The most distinctive residue of this site was an aspartate in a loop, a fixed negative charge at the edge of a helical surface. It belonged to a BTB domain-containing protein from Pooideae, the grass subfamily that includes wheat and barley. The target chain was: MDAEVFKTLLQFIYTDSLPLVEEATTAEKLLFAADRYRLDKLKLACEEALCRHVSMDSVVVTLVLAERHSCPVLRGACMRFLSSPGNLEAVVASDGFDLLKTGSPSALLQLVVNKVMRQEQ

The binder was a nanobody, a single antibody domain that usually meets its target through three loops, CDR1, CDR2 and CDR3. The starting design was: QVQLQESGGGLVQAGGSLRLSCAASGTRVSYTSMGWYRQAPGKQREWVAGIHGLGTIDYADFVKGRFTISRDNAKNTVFLQMNSLKPEDTAVYYCNRVRWRRKEPYGPWGKGTQVTVSS

The predicted pose of the binder on its target:
Amino acid sequence: MDAEVFKTLLQFIYTDSLPLVEEATTAEKLLFAADRYRLDKLKLACEEALCRHVSMDSVVVTLVLAERHSCPVLRGACMRFLSSPGNLEAVVASDGFDLLKTGSPSALLQLVVNKVMRQEQ
Amino acid sequence: QVQLQESGGGLVQAGGSLRLSCAASGTRVSYTSMGWYRQAPGKQREWVAGIHGLGTIDYADFVKGRFTISRDNAKNTVFLQMNSLKPEDTAVYYCNRVRWRRKEPYGPWGKGTQVTVSS
């Protein structure tokens, strides 16, 4: 475990004070630790921090991470991002399609079904 | 803009080891598939090893058991540990982002790093 992450984890455990987490790599590491040790408040704080970093570059890997660690708030943010006009098409046209198909096939199916139903209206 | 800087090459005797580094800027190595290619004089660039954005690793048959790819997301860097080097490993080594299915590079190339293995 990264020493800075471990220090932040201990600080939360002893003080019950949520850390300020601004950087995406730090938030990911802390999310893994919070999930492993079932620290629900810290896990949610890390999810919220990662929601602020959802972008075209990050959305697929972030969605896969959210599903692997049962992060519904973060998953929802990724799904909303991908539902925005043009975003799913851009991911499908990129290396992100393989990542999405491999890592979150059910989410991909849901996005495609939702898009098709919207177009038929 | 994506920039890739390869380093760690050099001259080594057969059987020796080198560790190559690929430092990236303008992209996150954790968000994409990354790979190493090499080009010997008079030959086409060829696939060496890669790491999928979700963590799966692939090695070309000719490097089986001798090379290890890894990445450090905090340093935004991909590594190639090269052991048991042979004279036929002599080449310029390049990293790039990878369209994983066909192991095709995409985006700009760096300058590469020269690996020379003497008998």

Residues are numbered sequentially along each chain, not by an antibody scheme. The aspartate is D57 of the target. Other acidic residues, E28, D95 and D98, shared the site with a greasy patch that included V61, V64, L65 and L99. Such a surface offers a binder both charge and hydrophobic contact. The structures and binding effects described here are plausible, but all are computed and none was measured. For the starting design, the model settled on no dependable placement against the target, so its contacts could not be read.

The first mutant, S33T + R99G + Y106I, changed one CDR1 residue and two in CDR3. Recognition of the target was predicted to be poorer, and the starting design remained the reference. Neither design had a dependable placement, so no contact explains the result. The edits removed a charge at 99 and an aromatic ring at 106, but their separate effects cannot be told apart.

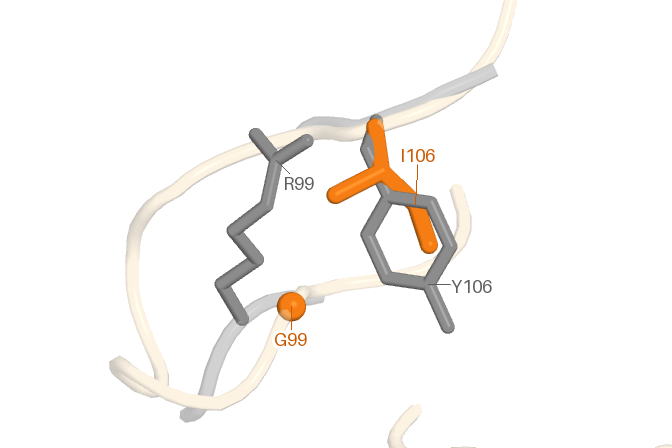
Close-up of R99G and Y106I, with the old side chains in gray and the new ones in orange; no target residue lies close enough to be drawn. Here and below, any dashes link polar atoms that lie close in one sampled model; the text follows the consensus of the predictions, so the two can differ.

The next mutant, S30Y + H52Y + R99Y, put a tyrosine in each of the three loops. Summed up in a word, it was predicted to be worse, and the reference stood. Again there was no reliable placement before or after. Tyrosine is common in antibody loops, but nothing here shows which of the three substitutions mattered.

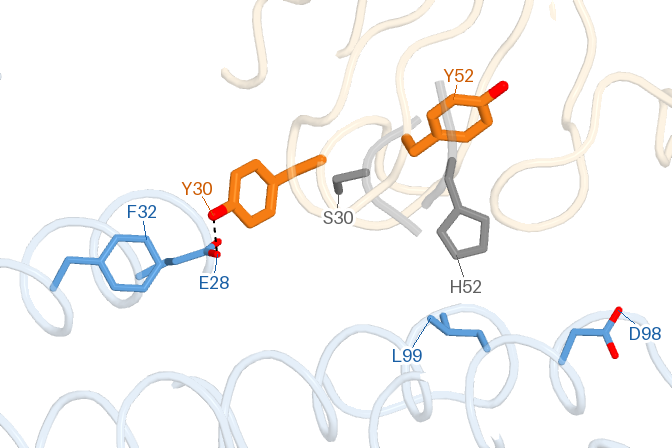
Close-up of S30Y and H52Y, with target residues E28, F32, D98 and L99.

S30R was a single edit in CDR1, replacing a small polar side chain with a long, positively charged one. What it did to predicted binding was strengthen it, by a large margin, and R30 was carried forward. The serine had no readable contact, whereas R30 formed a salt bridge with E28 of the target. The pairing of opposite charges probably accounts for much of the gain.

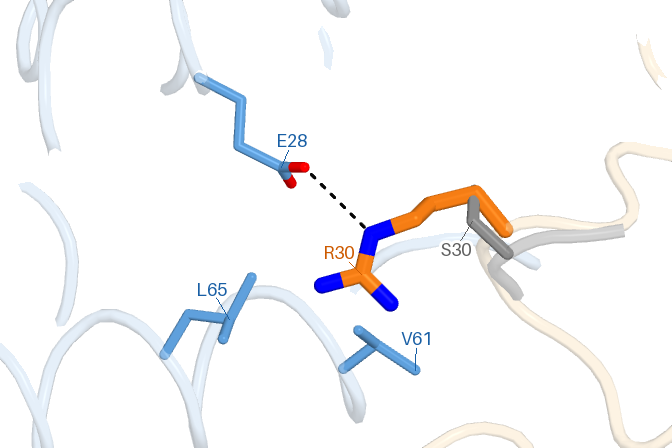
Close-up of S30R, with target residues E28, V61 and L65.

R28F + R101K changed CDR1 and CDR3 together. Against the reference, it likely tied on predicted binding, and neither edit was kept. R28 had made no steady contact, while F28 packed against D57. R101 had sat near the target's own K101, a like charge, and the shorter K101 of the binder made no steady contact. One possible reading is that a ring gained little from resting on a charged aspartate.

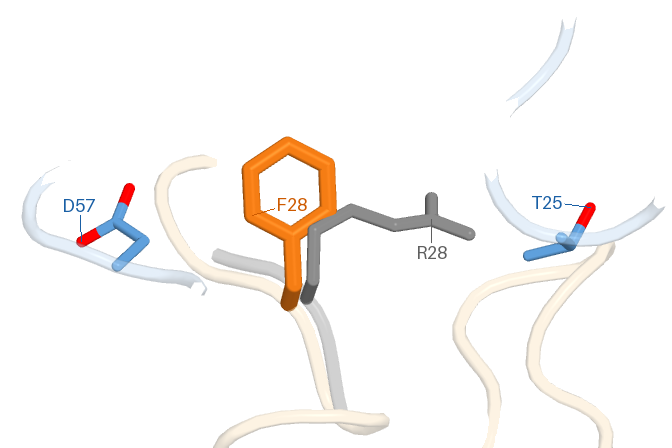
Close-up of R28F, with target residues T25 and D57.

T32H + R99Y + R101K combined one CDR1 edit with two in CDR3. In this mutant, recognition of the target was predicted to be far better, and all three edits joined R30 in the reference. T32 had made no steady contact; H32 hydrogen-bonded to D57 and D95 and packed on D95. R99 had only grazed D95, whereas Y99 packed on S94 and D95. K101 lightly touched the target's D98 and no longer crowded its K101. T27 and the backbone of R28 also gained hydrogen bonds to D57, and Y106 packed on S94, though L54 lost its packing on V61. The new polar contacts with the aspartates plausibly helped, but the three edits were not separated.

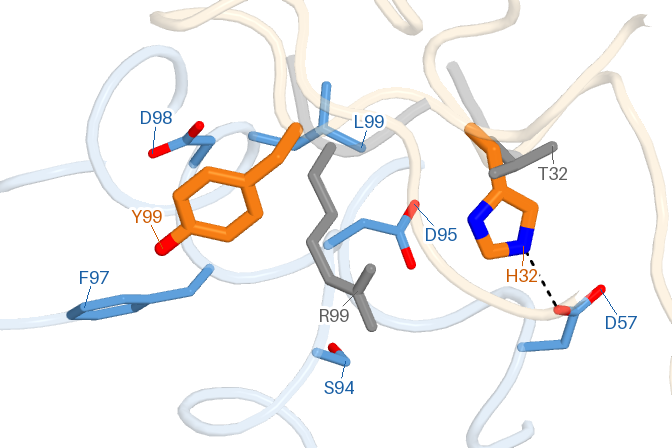
Close-up of T32H and R99Y, with target residues D57, S94, D95, F97, D98 and L99.

L54I swapped one greasy CDR2 side chain for another of the same size but different branching. In a word, it was predicted to be worse, and L54 stayed. Leucine and isoleucine both packed on V64, so the listed contacts do not explain the loss. A difference in shape is the likeliest chemical suspect, no more than that.

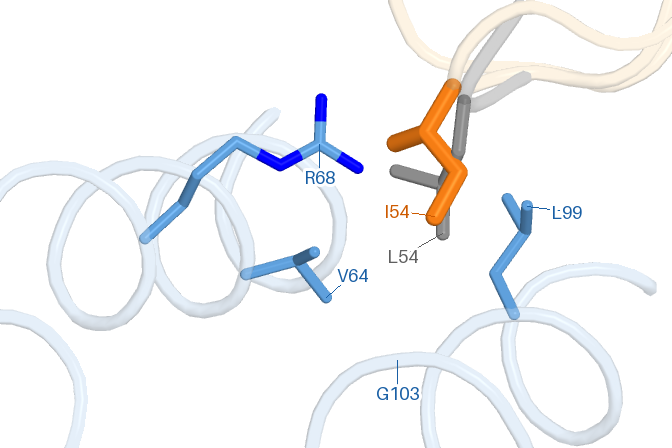
Close-up of L54I, with target residues V64, R68, L99 and G103.

R30W + S33P altered two CDR1 positions. What it did to predicted binding was weaken it, severely, and the reference was unchanged. R30 had packed on E28 and held a salt bridge with it, while S33 had only brushed L99. The mutant had no dependable placement. Tryptophan cannot replace arginine's charge, which may be part of the reason, though S33P could also have contributed.

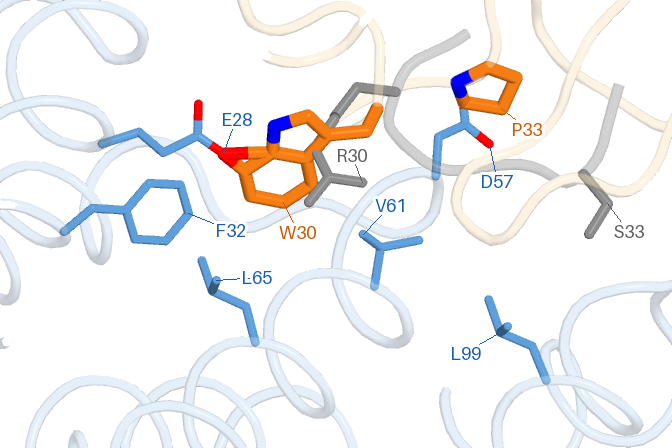
Close-up of R30W and S33P, with target residues E28, F32, D57, V61, L65 and L99.

H52R placed a longer, charged side chain in CDR2. Against the reference, it likely lost on predicted binding, and by a wide margin, so H52 was retained. The histidine had packed on L99; R52 made only slight contact with D98, L99 and T102. L54 picked up packing on L65 and L99, evidently without making up the difference. A charged side chain is probably a poorer partner for a leucine.

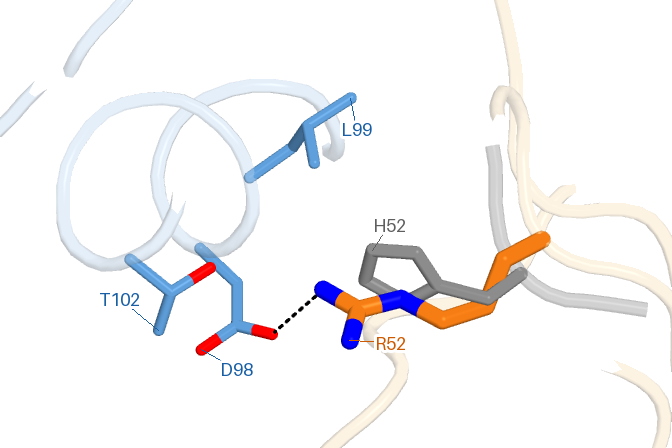
Close-up of H52R, with target residues D98, L99 and T102.

L54I + Y106L returned to position 54 and added an edit in CDR3. Here recognition of the target was predicted to be intact, about level with the reference, which was kept. I54 packed on V64, L99 and T102, where L54 had packed on V64 alone. In exchange, Y106 had packed on S94 and D95, and L106 touched them only lightly. The broader greasy contact may have offset the lost aromatic one.

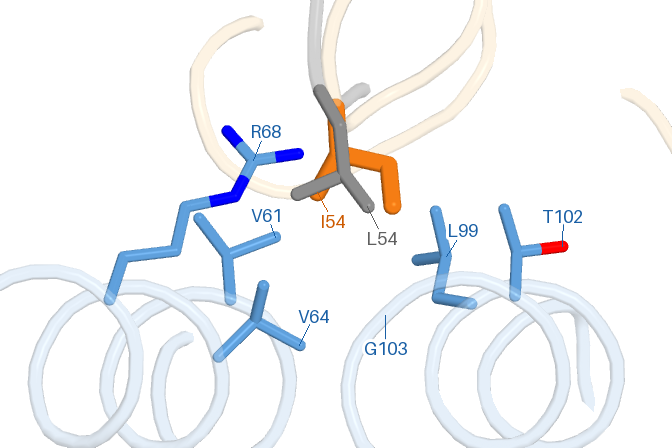
Close-up of L54I, with target residues V61, V64, R68, L99, T102 and G103.

H52Y tested a larger aromatic ring at the CDR2 position. In a word, it was predicted to be worse, by far, and H52 stayed. The packing of H52 on L99 disappeared, Y52 found no steady contact, and the whole binder shifted. L54 moved from V64 to L99. The extra bulk of tyrosine may not have fitted here.

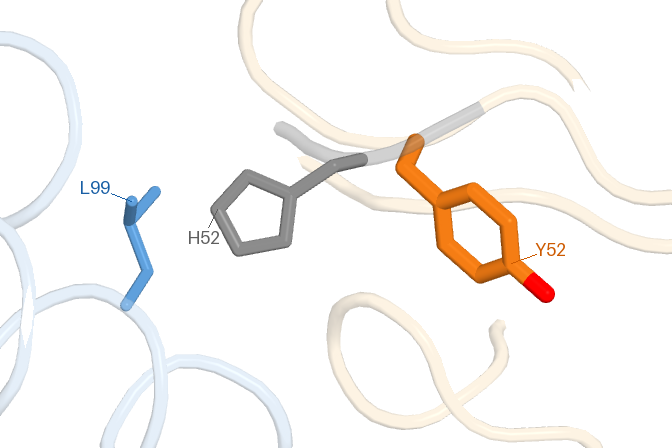
Close-up of H52Y, with target residue L99.

R28Y + R97Y + Y99F made one edit in CDR1 and two in CDR3. What it did to predicted binding was weaken it, and none of the edits was adopted. Position 28 kept its backbone hydrogen bond to D57, and F99 packed on S94 and D95 as Y99 had. R97, which had skimmed D95, became a tyrosine with no steady contact. H32 lost its packing on D95, and Y106 its packing on S94. Losing a positive charge near D95 may have hurt, but the edits were not separated.

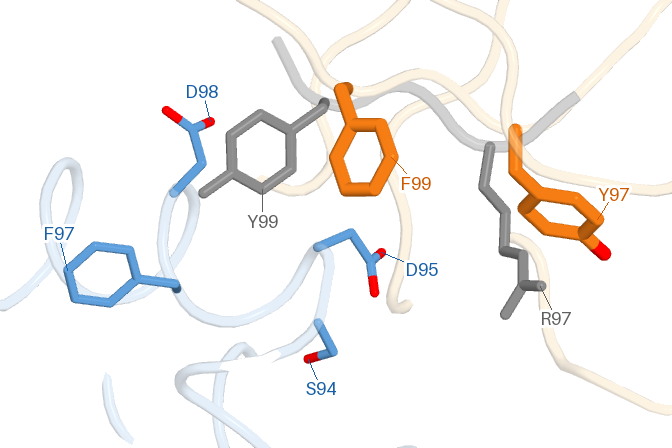
Close-up of R97Y and Y99F, with target residues S94, D95, F97 and D98.

R28K + H32N + G53Y changed two CDR1 residues and one in CDR2. Against the reference, it likely lost on predicted binding, and heavily, so the reference held. Before, the backbone of R28 had bonded to D57, H32 had reached D57 and D95, and G53 had just touched L99. Afterward, no dependable placement remained. Asparagine lacks histidine's ring, and tyrosine is far bulkier than glycine; either change could have contributed.

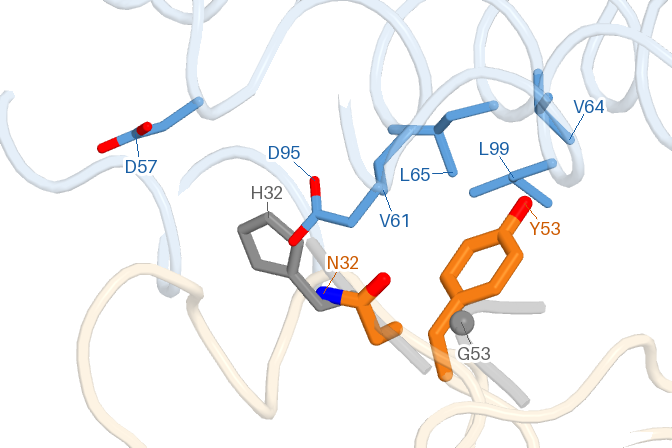
Close-up of H32N and G53Y, with target residues D57, V61, V64, L65, D95 and L99.

G53P + Y99R joined a CDR2 edit to one in CDR3, the latter restoring the starting arginine. In this mutant, recognition of the target was predicted to be better, and both edits were carried forward. G53 had just touched L99; P53 packed on V61. Y99 had packed on S94 and D95; R99 packed on D95 and its side chain hydrogen-bonded to the backbone of A93. L54 also gained packing on L99, while H32 lost its packing on D95. A nonpolar proline against valine and a positive arginine beside aspartate are both sensible matches, but the credit cannot be divided.

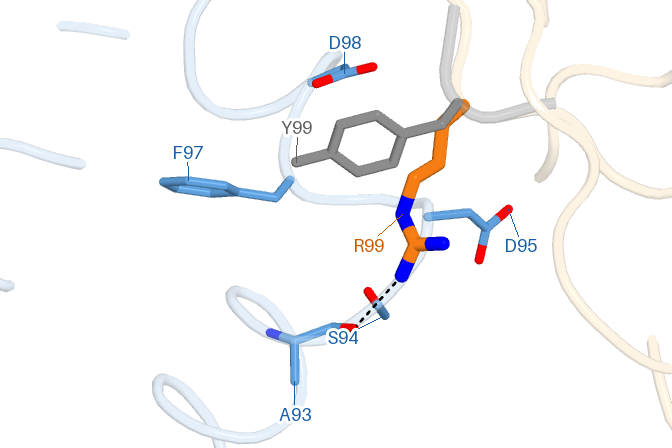
Close-up of Y99R, with target residues A93, S94, D95, F97 and D98.

H52R + K101R + Y106E altered CDR2 once and CDR3 twice. In a word, it was predicted to be worse, and the reference remained. R52 exchanged packing on L99 for a salt bridge with D98. R101 lost the backbone hydrogen bond to D98 and lay near the target's like-charged K101. E106 gave up packing on S94 and D95 for a side-chain hydrogen bond to the backbone of D95. R97 gained a salt bridge with D57 and S33 a hydrogen bond to D95, while H32 lost its bond to D95 and R99 shifted its packing from D95 to S94. Placing a negative glutamate beside an aspartate was probably unhelpful, and new polar bonds did not ensure a gain.

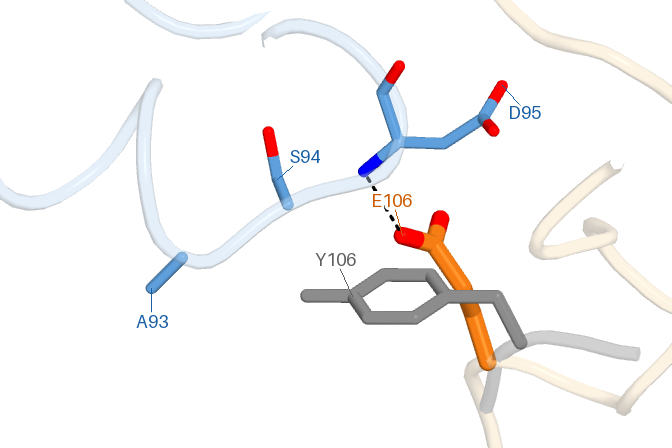
Close-up of Y106E, with target residues A93, S94 and D95.

R97H was a single edit in CDR3. What it did to predicted binding was weaken it, and R97 was retained. The arginine had only skimmed D95, and H97 made no steady contact. K101 gained a salt bridge with D98, but T27 and the backbone of R28 lost their bonds to D57, and H32 lost its bond to D95. Arginine's firmer positive charge may suit this acidic neighborhood better than histidine.

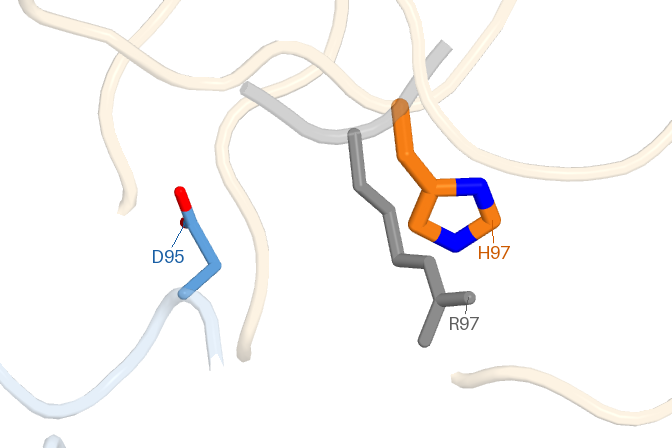
Close-up of R97H, with target residue D95.

R30P + Y106L paired a CDR1 edit with one in CDR3. Against the reference, it likely lost on predicted binding, by a large margin, and was not adopted. R30 gave up its salt bridge with E28, and P30 only grazed T25 and V61. L106 kept packing on D95 but not on S94. H52 lost L99, R99 lost its packing on D95, and the backbone of K101 lost D98. Proline's lack of charge offers a plausible reason, though the edits came as a pair.

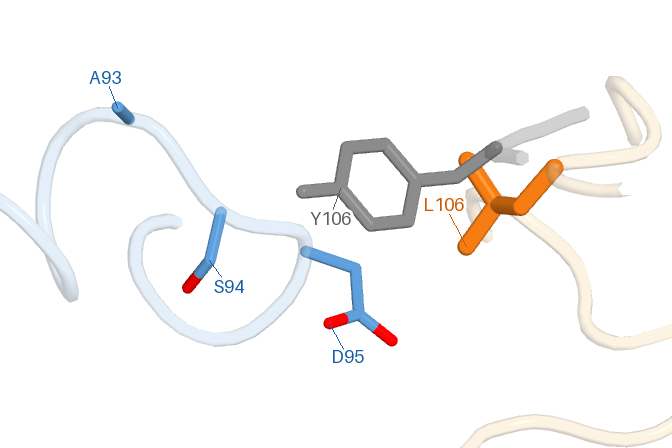
Close-up of Y106L, with target residues A93, S94 and D95.

The best design overall was therefore the G53P + Y99R mutant, predicted to bind far better than the starting design. It differed from the start by S30R, T32H, G53P and R101K, with position 99 back to arginine: QVQLQESGGGLVQAGGSLRLSCAASGTRVRYHSMGWYRQAPGKQREWVAGIHPLGTIDYADFVKGRFTISRDNAKNTVFLQMNSLKPEDTAVYYCNRVRWKRKEPYGPWGKGTQVTVSS

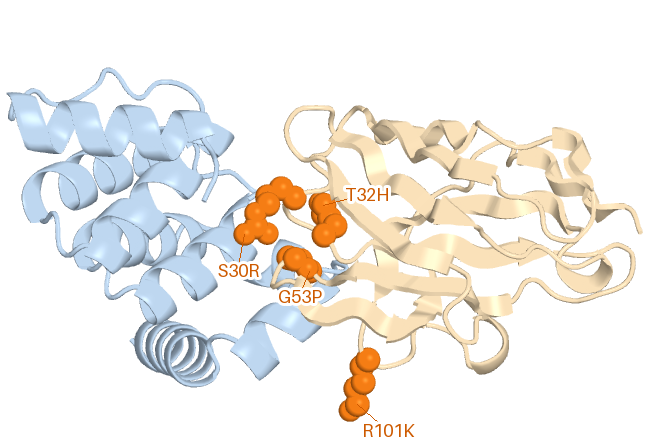
The whole final complex, with the target in pale blue, the binder in pale orange and the side chains that differ from the start as orange spheres.

The predictions favor a binder that answers the target's acids with positive or hydrogen-bonding groups and covers its greasy patch with compact, nonpolar contacts. In CDR1, position 30 wants arginine for E28: S30R alone brought a large predicted gain, and tryptophan and proline appeared only in much weaker pairs. Histidine at 32 suits D57 and D95, although it arrived with other edits. T27 and the backbone of R28 add hydrogen bonds to D57, and Y31 packs on D57, S58 and V61.

In CDR2, histidine at 52 is the clearest preference, since arginine and tyrosine each cost a great deal when tried alone. Leucine at 54 packs on V64, R68 and L99; isoleucine was worse alone, yet level when paired with Y106L. Proline at 53 packs on V61, but its own share of the gain is unknown.

In CDR3, arginine at 97 is favored over histidine despite its slight contact. Arginine at 99 reaches A93 and D95, though tyrosine there also belonged to an improved design. The backbones of W100 and K101 bond to D98, and lysine at 101 seems a safer choice than arginine near the target's K101. Tyrosine at 106 packs on S94 and D95; leucine gave mixed results in pairs, and glutamate came only in a weaker trio. The main things to avoid are losing the charge at 30, replacing H52 with something larger or permanently charged, and assuming that a new salt bridge will repay lost packing.